User: I'm looking at a minibinder for a methyltransferase from a Bacteroidota bacterium, possibly just one domain of the full protein. Enzymes of this class transfer methyl groups onto other molecules.
The target's sequence: MTDFNSLYSKTHRKRFKKTLSVLNQHVTKDLSILDIGPENPLSFLMKEEGFTVTNTPTGIDLDYPEQWGDVLTPNYDVITAFEVLEHMVNPFTLLHNTNASLLVASVPLNVWFSPAYWNNTSDYDKHYHEFEARQFDFLLHKAGWEVVYSEKWKFFHNKIGIRPVLRRFFPSYYFVVAKRKHG
The starting binder, 72 residues: SREERIRRIMELGEELIKEGKISAKMTEKYPNAGFGLFMEELEELGLDKLLSEEDKEEVREEFLEIARRRNQ

Here is the predicted structure of the unmutated complex.
């Protein structure tokens, strides 16, 4: 019997629309973007929106700098990292060693009543970090980035249950635009 | 009837593709993501409750075919 929950990706039309809105507000179409992670549905939609996007290669683990090759060598204007940094054990080293002047990122926010996401069947499909906004801001600061815009954003599901009701009162995602510190 | 419900749902799917509210090209490259966006639209309208799991398999295959035809 086919399990349809395993057949379709967890896709959030409202989050995709929100992400594209943030990009349109802060990034002009002529800027070159390095989007962290292999090409995916959101990066495809970014290209359809008119952005100039390059994704990192498949088959490398960005937690290991020796696997980067020349991923960071081209002079990109913007780094984007949408719902990806929480899956890295070591996002600091990547963020610190990029040479772009602008970072646009989003991460899910940790709420006190939800356990960390953890898929036992995939080393990647785990949250190694359950960020709070202050914690994420400090990670970026330590990595050489100054947050110039941020937004906590709620996402509501049409599901019956106590957890969806509680989520209506708490932000689910954190969007950040940061500039490279001089230096 | 079941057949009438699926027909109405597929009419919505066809319109979403035709109007570009769900990208046909993205759906062809990422079928599960495209179908996921369609299911999210159905959930917002309460129409997902009209489909058994077996109905969802039929709806998925028909939706992917709509996207493929759009790209030809």
């Amino acid at each position: 019997m086919t399990d349809f929950n395993s057949l379709y990706s967890k896709t959030h039309r409202k989050r995709f629309k929100k992400t594209l809105s943030v990009l349109n507000q802060h990034v002009t179409k002529d800027l070159s973007i390095l989007d962290i992670g292999p090409e995916n549905p959101l990066s495809f939609l970014m290209k359809e929106e008119g952005f100039t996007v390059t994704n990192t290669p498949t088959g490398i683990d960005l937690d290991y700098p020796e696997q980067w090759g020349d991923v960071l060598t081209p002079n990109y204007d913007v780094i984007t990292a949408f719902e990806v940094l929480e899956h890295m054990v070591n996002p600091f080293t990547l963020l610190h060693n990029t040479n772009a002047s602008l970072l646009v990122a989003s991460v899910p926010l940790n709420v006190w009543f939800s356990p960390a996401y953890w898929n036992n069947t995939s080393d990647y499909d785990k949250h190694y970090h359950e960020f709070e906004a202050r914690q994420f801001d400090f990670l970026l600061h330590k990595a050489g980035w100054e947050v110039v815009y941020s937004e906590k954003w709620k996402f509501f599901h049409n599901k019956i249950g106590i957890r969806p009701v509680l989520r209506r009162f708490f932000p689910s995602y954190y969007f950040v635009v940061a500039k490279r510190k001089h230096g | 009837s079941r057949e009438e419900r699926i027909r109405r749902i597929m009419e919505l799917g066809e319109e979403l593709i035709k109007e570009g509210k769900i990208s046909a090209k993205m759906t062809e490259k990422y079928p599960n993501a495209g179908f996921g966006l369609f299911m999210e639209e159905l959930e917002e309208l309460g129409l997902d409750k009209l489909l058994s799991e077996e109905d969802k398999e039929e709806v998925r295959e028909e939706f992917l075919e709509i996207a493929r035809r759009r790209n030809q």
What does the site look like?

Advisor: It has two faces. One is greasy: the target's Pro41, Phe44 and Leu45 lie together on a helix, with Phe4, Leu7, Tyr8 and Phe16 nearby. The other is positively charged, with Lys10, Arg13 and Lys14. Two target acids, Glu39 and Glu48, flank the greasy helix.

The starting binder addresses both. Its Lys25, Met26 and Tyr30 cover the target's Phe44, while its Glu40, Glu41 and Glu44 face Arg13, with Glu44 also reaching Lys14. Its Lys29 pairs with Glu39, and its Ser23 hydrogen-bonds to Glu48.

All of this, structures and verdicts alike, comes from computation; nothing here has been measured at the bench.

User: Start with the loop. Does Tyr30 to Phe make this binder a better binder?

Advisor: No, it's predicted to be no different, so the starting design remains the incumbent. Tyr30 packs on the target's Asn40, Pro41 and Phe44. Phe30 keeps all three and adds Glu39. The two side chains differ only by a hydroxyl, which made no listed hydrogen bond, so the aromatic ring probably does most of the work.

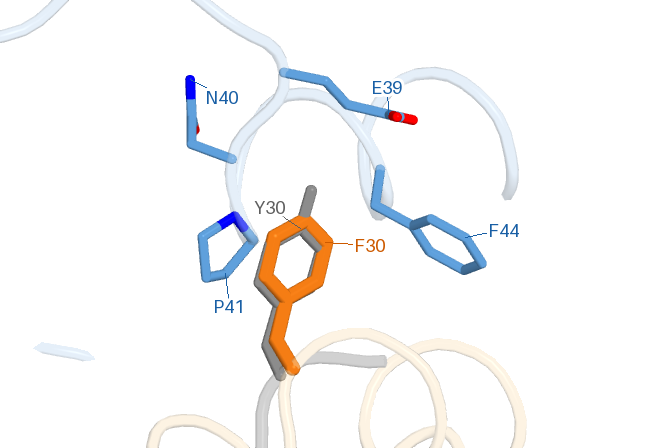
Tyr30 to Phe on the binder, old side chain in gray and new in orange, beside the target's Glu39, Asn40, Pro41 and Phe44 in blue. Dashes in these pictures mark polar contacts in a single prediction; only those that persist from model to model count as bonds in the text.

User: Next, helix 3. Is this binder a worse binder after Leu37 to Met than the incumbent is?

Advisor: No, it's predicted to bind better, and it becomes the incumbent. Leu37 sits against the target's Thr11 and Arg13. Met37 stays on Arg13 and reaches Phe16, though it gives up Thr11 in this model, and the binder's Glu41 loses its packing on Arg13. A longer, unbranched apolar chain plausibly suits the greasy surface of Phe16.

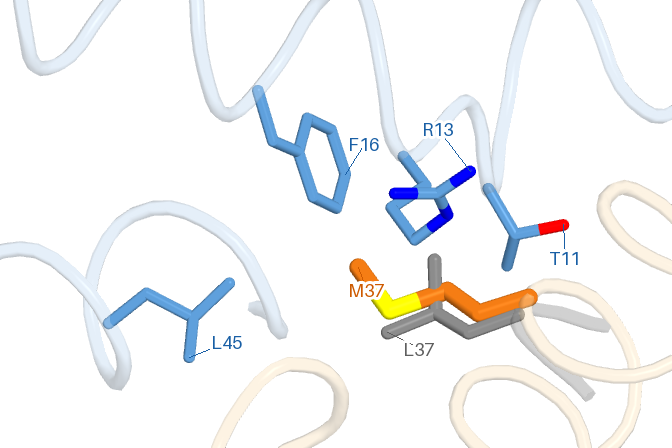
Leu37 to Met on the binder, near the target's Thr11, Arg13, Phe16 and Leu45.

User: With Met37 in place, would Ala33 to Gly plus Lys56 to His be considered an affinity-maturing change?

Advisor: No, the pair is predicted to erode affinity, and by a lot. The incumbent stays. Ala33 rests on the target's Pro41, and Gly33, having no side chain, touches nothing steadily. His56 still packs on Phe4, as Lys56 did. The lost apolar contact at 33 is the visible damage, but it looks small for so large a drop, and the two swaps weren't separated.

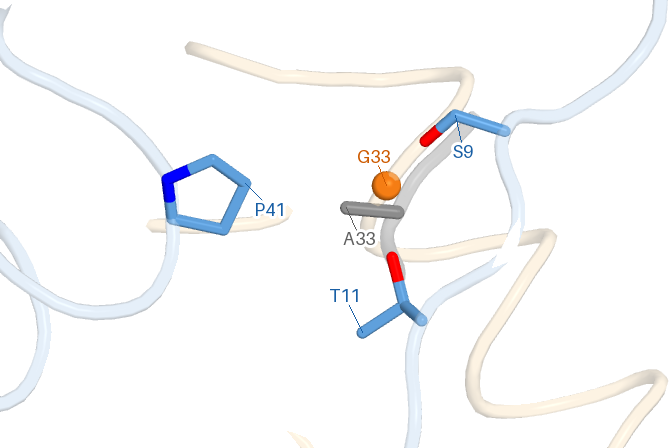
Ala33 to Gly on the binder, near the target's Ser9, Thr11 and Pro41.

User: Back to position 30, now with a partner. Is the variant with Lys29 to Arg and Tyr30 to Phe predicted to be the better binder here?

Advisor: Yes, predicted better, and both swaps are carried forward. Arg29 does what Lys29 did: it forms a salt bridge with the target's Glu39 and packs on Phe44. Phe30 again covers Glu39, Asn40, Pro41 and Phe44. Since Phe30 alone was neutral, arginine is the likelier source of the gain, but that earlier test was made before Met37 arrived, and the contacts themselves don't show why.

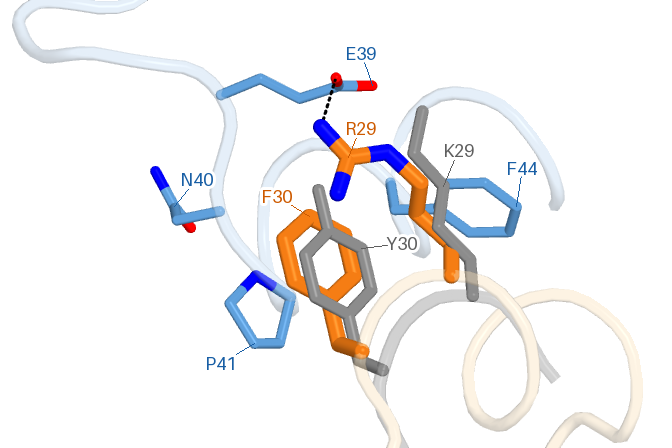
Lys29 to Arg and Tyr30 to Phe on the binder, near the target's Glu39, Asn40, Pro41 and Phe44.

User: Here's a larger set: Ser23 to Asp, Lys25 to Ile, Glu40 to Arg and Glu44 to Leu. Does it make the binder–target association less stable?

Advisor: Yes, the association is predicted to become far less stable, so the incumbent holds. The model can't place this variant reliably, so there are no new contacts to read. What's at stake is clear from the old ones: Ser23 bonds to the target's Glu48, Lys25 packs on Phe44, Glu40 holds Arg13, and Glu44 pairs with Lys14. Charge is a likely culprit, since Arg40 would face Arg13, but four swaps at once can't be ranked.

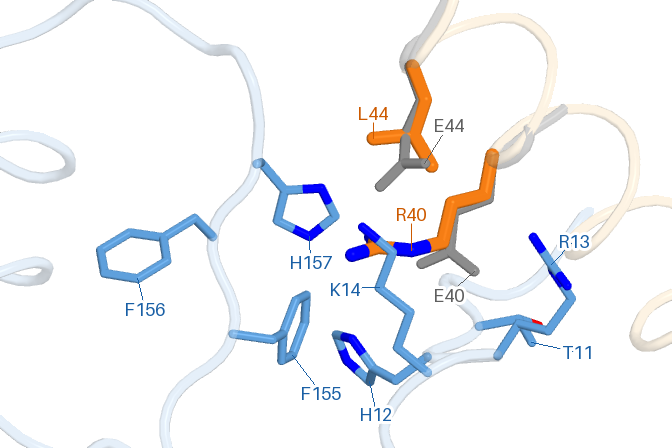
Glu40 to Arg and Glu44 to Leu, with the variant laid onto the earlier design's pose, near the target's Thr11, His12, Arg13, Lys14, Phe155, Phe156 and His157.

User: Does Met39 to Lys undermine what the incumbent already does well against the target?

Advisor: No, it's predicted to keep pace, without earning a place in the incumbent. Met39 packs on the target's Tyr8, and Lys39 makes no steady contact at all. The binder's Glu40 also lets go of His12. Because the prediction hardly moves, the Met39 contact is probably worth little.

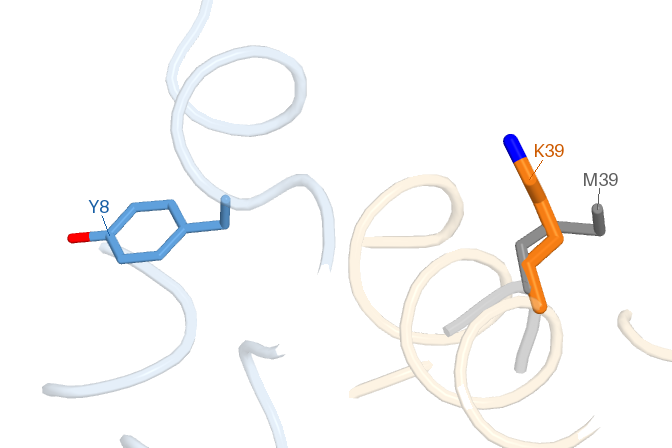
Met39 to Lys on the binder, near the target's Tyr8.

User: Does combining Ser23 to Tyr with Met37 to Asn make this binder a better binder?

Advisor: No, a much worse one by prediction, and the incumbent stands. Tyr23 looks good in isolation: it keeps the hydrogen bond to the target's Glu48 and adds packing on Phe44 and Leu45. Asn37, though, swaps Met37's packing on Thr11, Arg13 and Phe16 for a hydrogen bond to Arg13. The whole binder also shifts, and Ala33 moves from Pro41 to Tyr8. Putting a polar side chain where an apolar one lay on Phe16 may be part of the cost, but the pair can't be untangled.

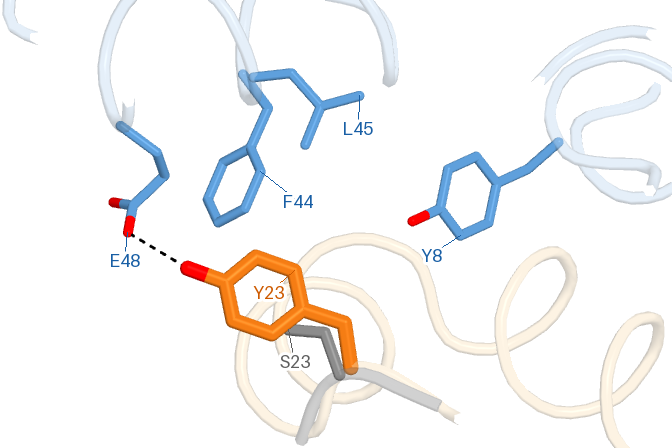
Ser23 to Tyr, with the old binder laid onto the new pose, near the target's Tyr8, Phe44, Leu45 and Glu48.

User: Same two positions, different residues: Ser23 to Thr and Met37 to Phe. Is this binder a worse binder than the incumbent is?

Advisor: Yes, it's predicted to bind far worse, and nothing is carried forward. Thr23 loses the hydrogen bond to the target's Glu48 and only grazes it and Leu45. Phe37 keeps Arg13 and Phe16 and gains Leu45, but leaves Thr11. Nearby, the binder's Met26 comes off Pro41. So apolar character at 37 isn't enough to rescue this pair; the bulk of a ring there may disturb its neighbors, though the change at 23 could equally be to blame.

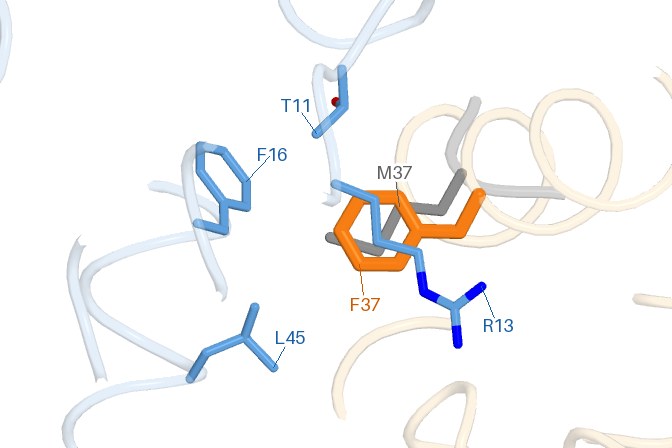
Met37 to Phe on the binder, near the target's Thr11, Arg13, Phe16 and Leu45.

User: Would Asn32 to Phe be considered an affinity-maturing change?

Advisor: No, it's predicted to erode affinity severely, and the incumbent keeps its asparagine. Asn32, at the start of helix 3, packs on the target's Leu7 and Tyr8. A ring might seem welcome beside those two, yet the model finds no dependable placement for the Phe32 variant. As this is a single swap, the loss belongs to it; the likely reason is that phenylalanine is too large here.

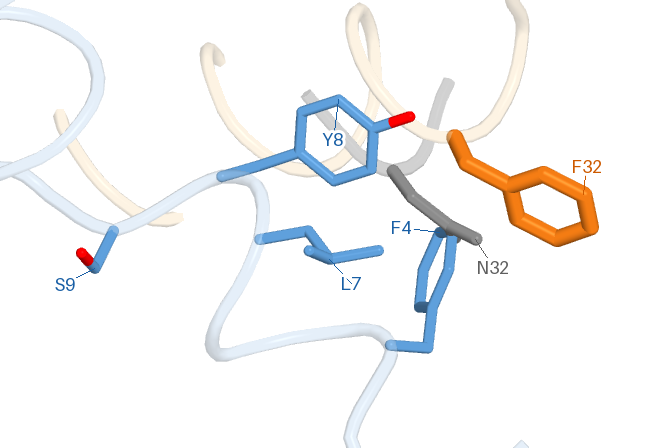
Asn32 to Phe on the binder, near the target's Phe4, Leu7, Tyr8 and Ser9.

User: Is the variant with Phe30 to His, Phe35 to Val, Glu40 to Phe and Glu53 to Lys predicted to be the better binder here?

Advisor: No, predicted far worse, so the incumbent is unchanged. Its pose is too uncertain to interpret. In the incumbent, Phe30 covers the target's Glu39, Asn40, Pro41 and Phe44, Phe35 packs on Tyr8, and Glu40 engages Arg13, while Glu53 only brushes Phe4. The set removes two aromatic rings and an acid facing Arg13, any of which could matter, and the shares are unknown.

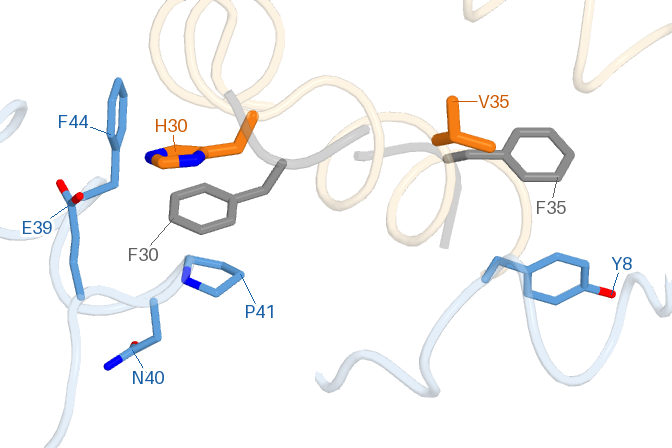
Phe30 to His and Phe35 to Val, with the variant laid onto the earlier design's pose, near the target's Tyr8, Glu39, Asn40, Pro41 and Phe44.

User: Does Gly36 to Ile make the binder–target association less stable?

Advisor: Yes, it's predicted to become much less stable, and Gly36 stays. Glycine lies close to the target's Tyr8, Ser9 and Thr11, touching them only lightly. With Ile36 the model loses its grip on how the two proteins fit together. This swap stands alone, and size is the natural inference: there's probably no room for a bulky side chain.

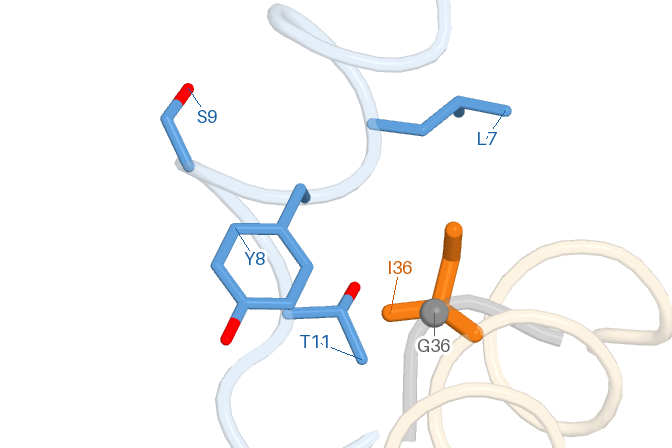
Gly36 to Ile on the binder, near the target's Leu7, Tyr8, Ser9 and Thr11.

User: Do Arg29 to Trp, Phe30 to Val, Gly36 to Leu and Glu44 to Asp together undermine what the incumbent already does well against the target?

Advisor: Yes, they're predicted to undermine it badly, and all four are dropped. No trustworthy pose emerges. Trp29 can't replace Arg29's salt bridge to the target's Glu39, Val30 is smaller than the ring on Phe44, and Asp44 keeps the charge for Lys14 on a shorter chain. Leu36 is a strong suspect, since bulk at 36 was harmful by itself, but the others aren't cleared.

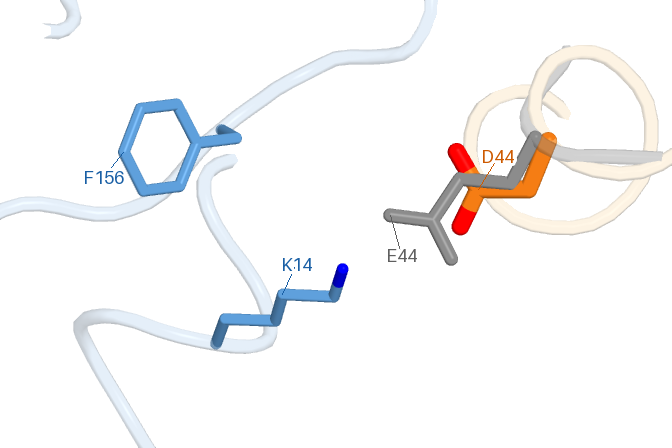
Glu44 to Asp, with the variant laid onto the earlier design's pose, near the target's Lys14 and Phe156.

User: Does the set Phe35 to Arg, Glu40 to Trp, Glu41 to Gln and Glu43 to Leu make this binder a better binder?

Advisor: No, a far worse one by prediction; the incumbent survives intact. Again the placement is unreliable. Glu40 and Glu41 both engage the target's Arg13, Phe35 packs on Tyr8, and Glu43 has no steady partner in this model. The set strips three negative charges from a helix facing a positive patch and adds a positive one, which probably hurts, though no single swap can be blamed.

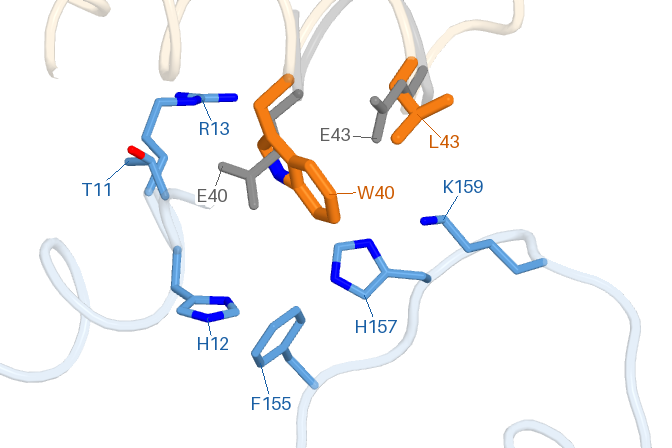
Glu40 to Trp and Glu43 to Leu, with the variant laid onto the earlier design's pose, near the target's Thr11, His12, Arg13, Phe155, His157 and Lys159.

User: A gentler pair: Phe35 to Tyr and Glu41 to Asn. Is this binder a worse binder than the incumbent is?

Advisor: Yes, it's predicted to bind far worse, and neither swap is kept. Tyr35 loses Phe35's contact with the target's Tyr8. Asn41 still packs on Arg13 but, being uncharged, can't form Glu41's salt bridge. Met39 comes off Tyr8 too, although losing that contact cost little before. The missing charge is a reasonable explanation, with Tyr35 a possible contributor.

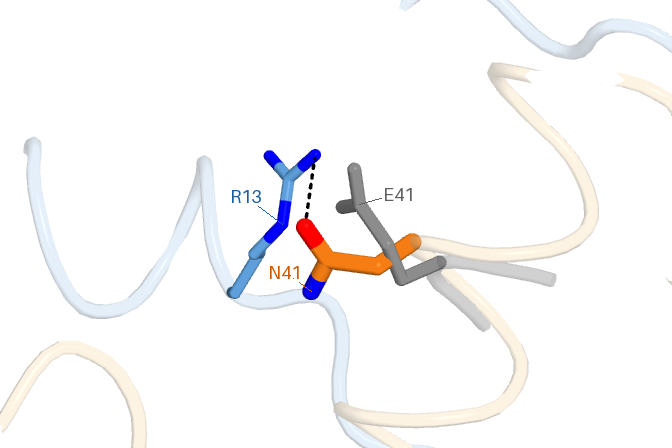
Glu41 to Asn on the binder, near the target's Arg13.

User: Would Met26 to Leu, Thr27 to Val, Asp48 to Glu and Glu53 to Val be considered an affinity-maturing change?

Advisor: Yes, the set is predicted to mature affinity, and all four swaps join the incumbent. The contacts don't explain it well. Leu26 keeps the target's Phe44 and Leu45 but gives up Pro41. Position 27 touches nothing before or after. Glu48 of the binder now grazes Tyr8, and Val53 brushes Leu7 where Glu53 brushed Phe4. The benefit belongs to the set, not to any one member.

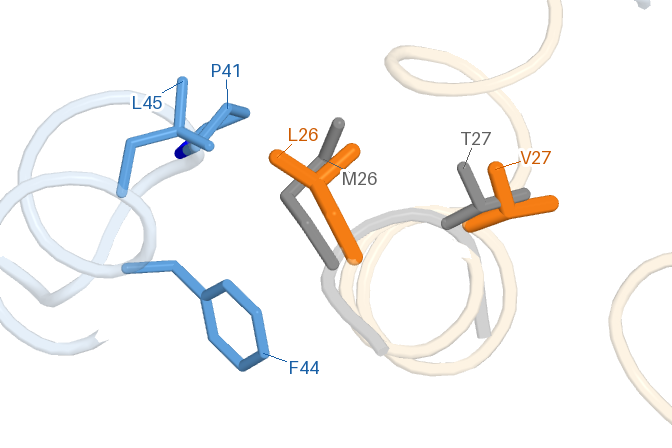
Met26 to Leu and Thr27 to Val on the binder, near the target's Pro41, Phe44 and Leu45.

User: Is the Glu43 to Arg variant predicted to be the better binder here?

Advisor: No, predicted plainly worse, so Glu43 stays. In the current incumbent, Glu43 forms a salt bridge with the target's Lys10. Arg43 has no steady contact, as expected when like charges meet. Other contacts go as well: the binder's Asn32 loses its backbone hydrogen bond with Ser9, Glu40 its hydrogen bond to Thr11, and Glu57 its packing on Leu7.

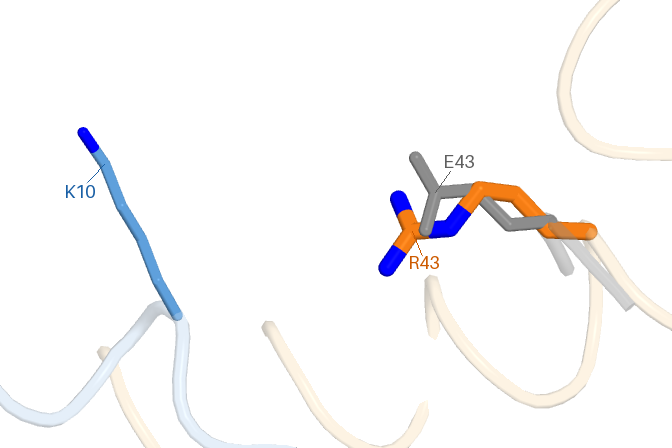
Glu43 to Arg on the binder, near the target's Lys10.

User: So where does the incumbent end up?

Advisor: The overall best is the design with Met26 to Leu, Thr27 to Val, Lys29 to Arg, Tyr30 to Phe, Leu37 to Met, Asp48 to Glu and Glu53 to Val. It's predicted to be far better than the start, with a confidently modelled interface.
The final sequence: SREERIRRIMELGEELIKEGKISAKLVERFPNAGFGMFMEELEELGLEKLLSVEDKEEVREEFLEIARRRNQ

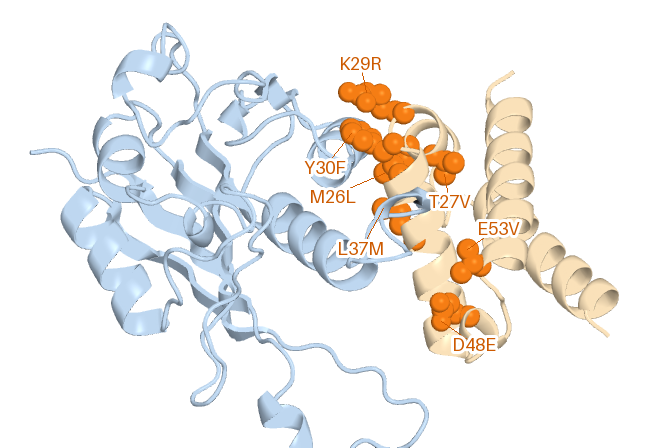
The whole final complex, target in pale blue and binder in pale orange, with the side chains that differ from the start as orange spheres.

User: What does this target want from a binder, then?

Advisor: The predictions favor matching its two faces. Against the target's Pro41, Phe44 and Leu45, they favor apolar side chains at 26 and 30 and small Ala33. Phe and Tyr look equivalent at 30. Arg29 suits Glu39 while also lying on Phe44, and Ser23 serves Glu48; every replacement tried at 23 sat in a failing combination, so that preference is tentative.

Against Lys10, Arg13 and Lys14, they favor acids at 40, 41, 43 and 44. The evidence is cleanest at 43, where arginine alone did harm; the other three were changed only in company. Met37 is the best residue tried between the two faces, beside Arg13 and Phe16, and Phe35 is best left on Tyr8, though its replacements were never tested alone.

What to avoid is clearest where space seems tight: bulk at Gly36, and phenylalanine at Asn32. Added positive charge facing the basic patch is also a poor bet. Position 39, by contrast, looks forgiving, which makes it a sensible place to vary for other reasons.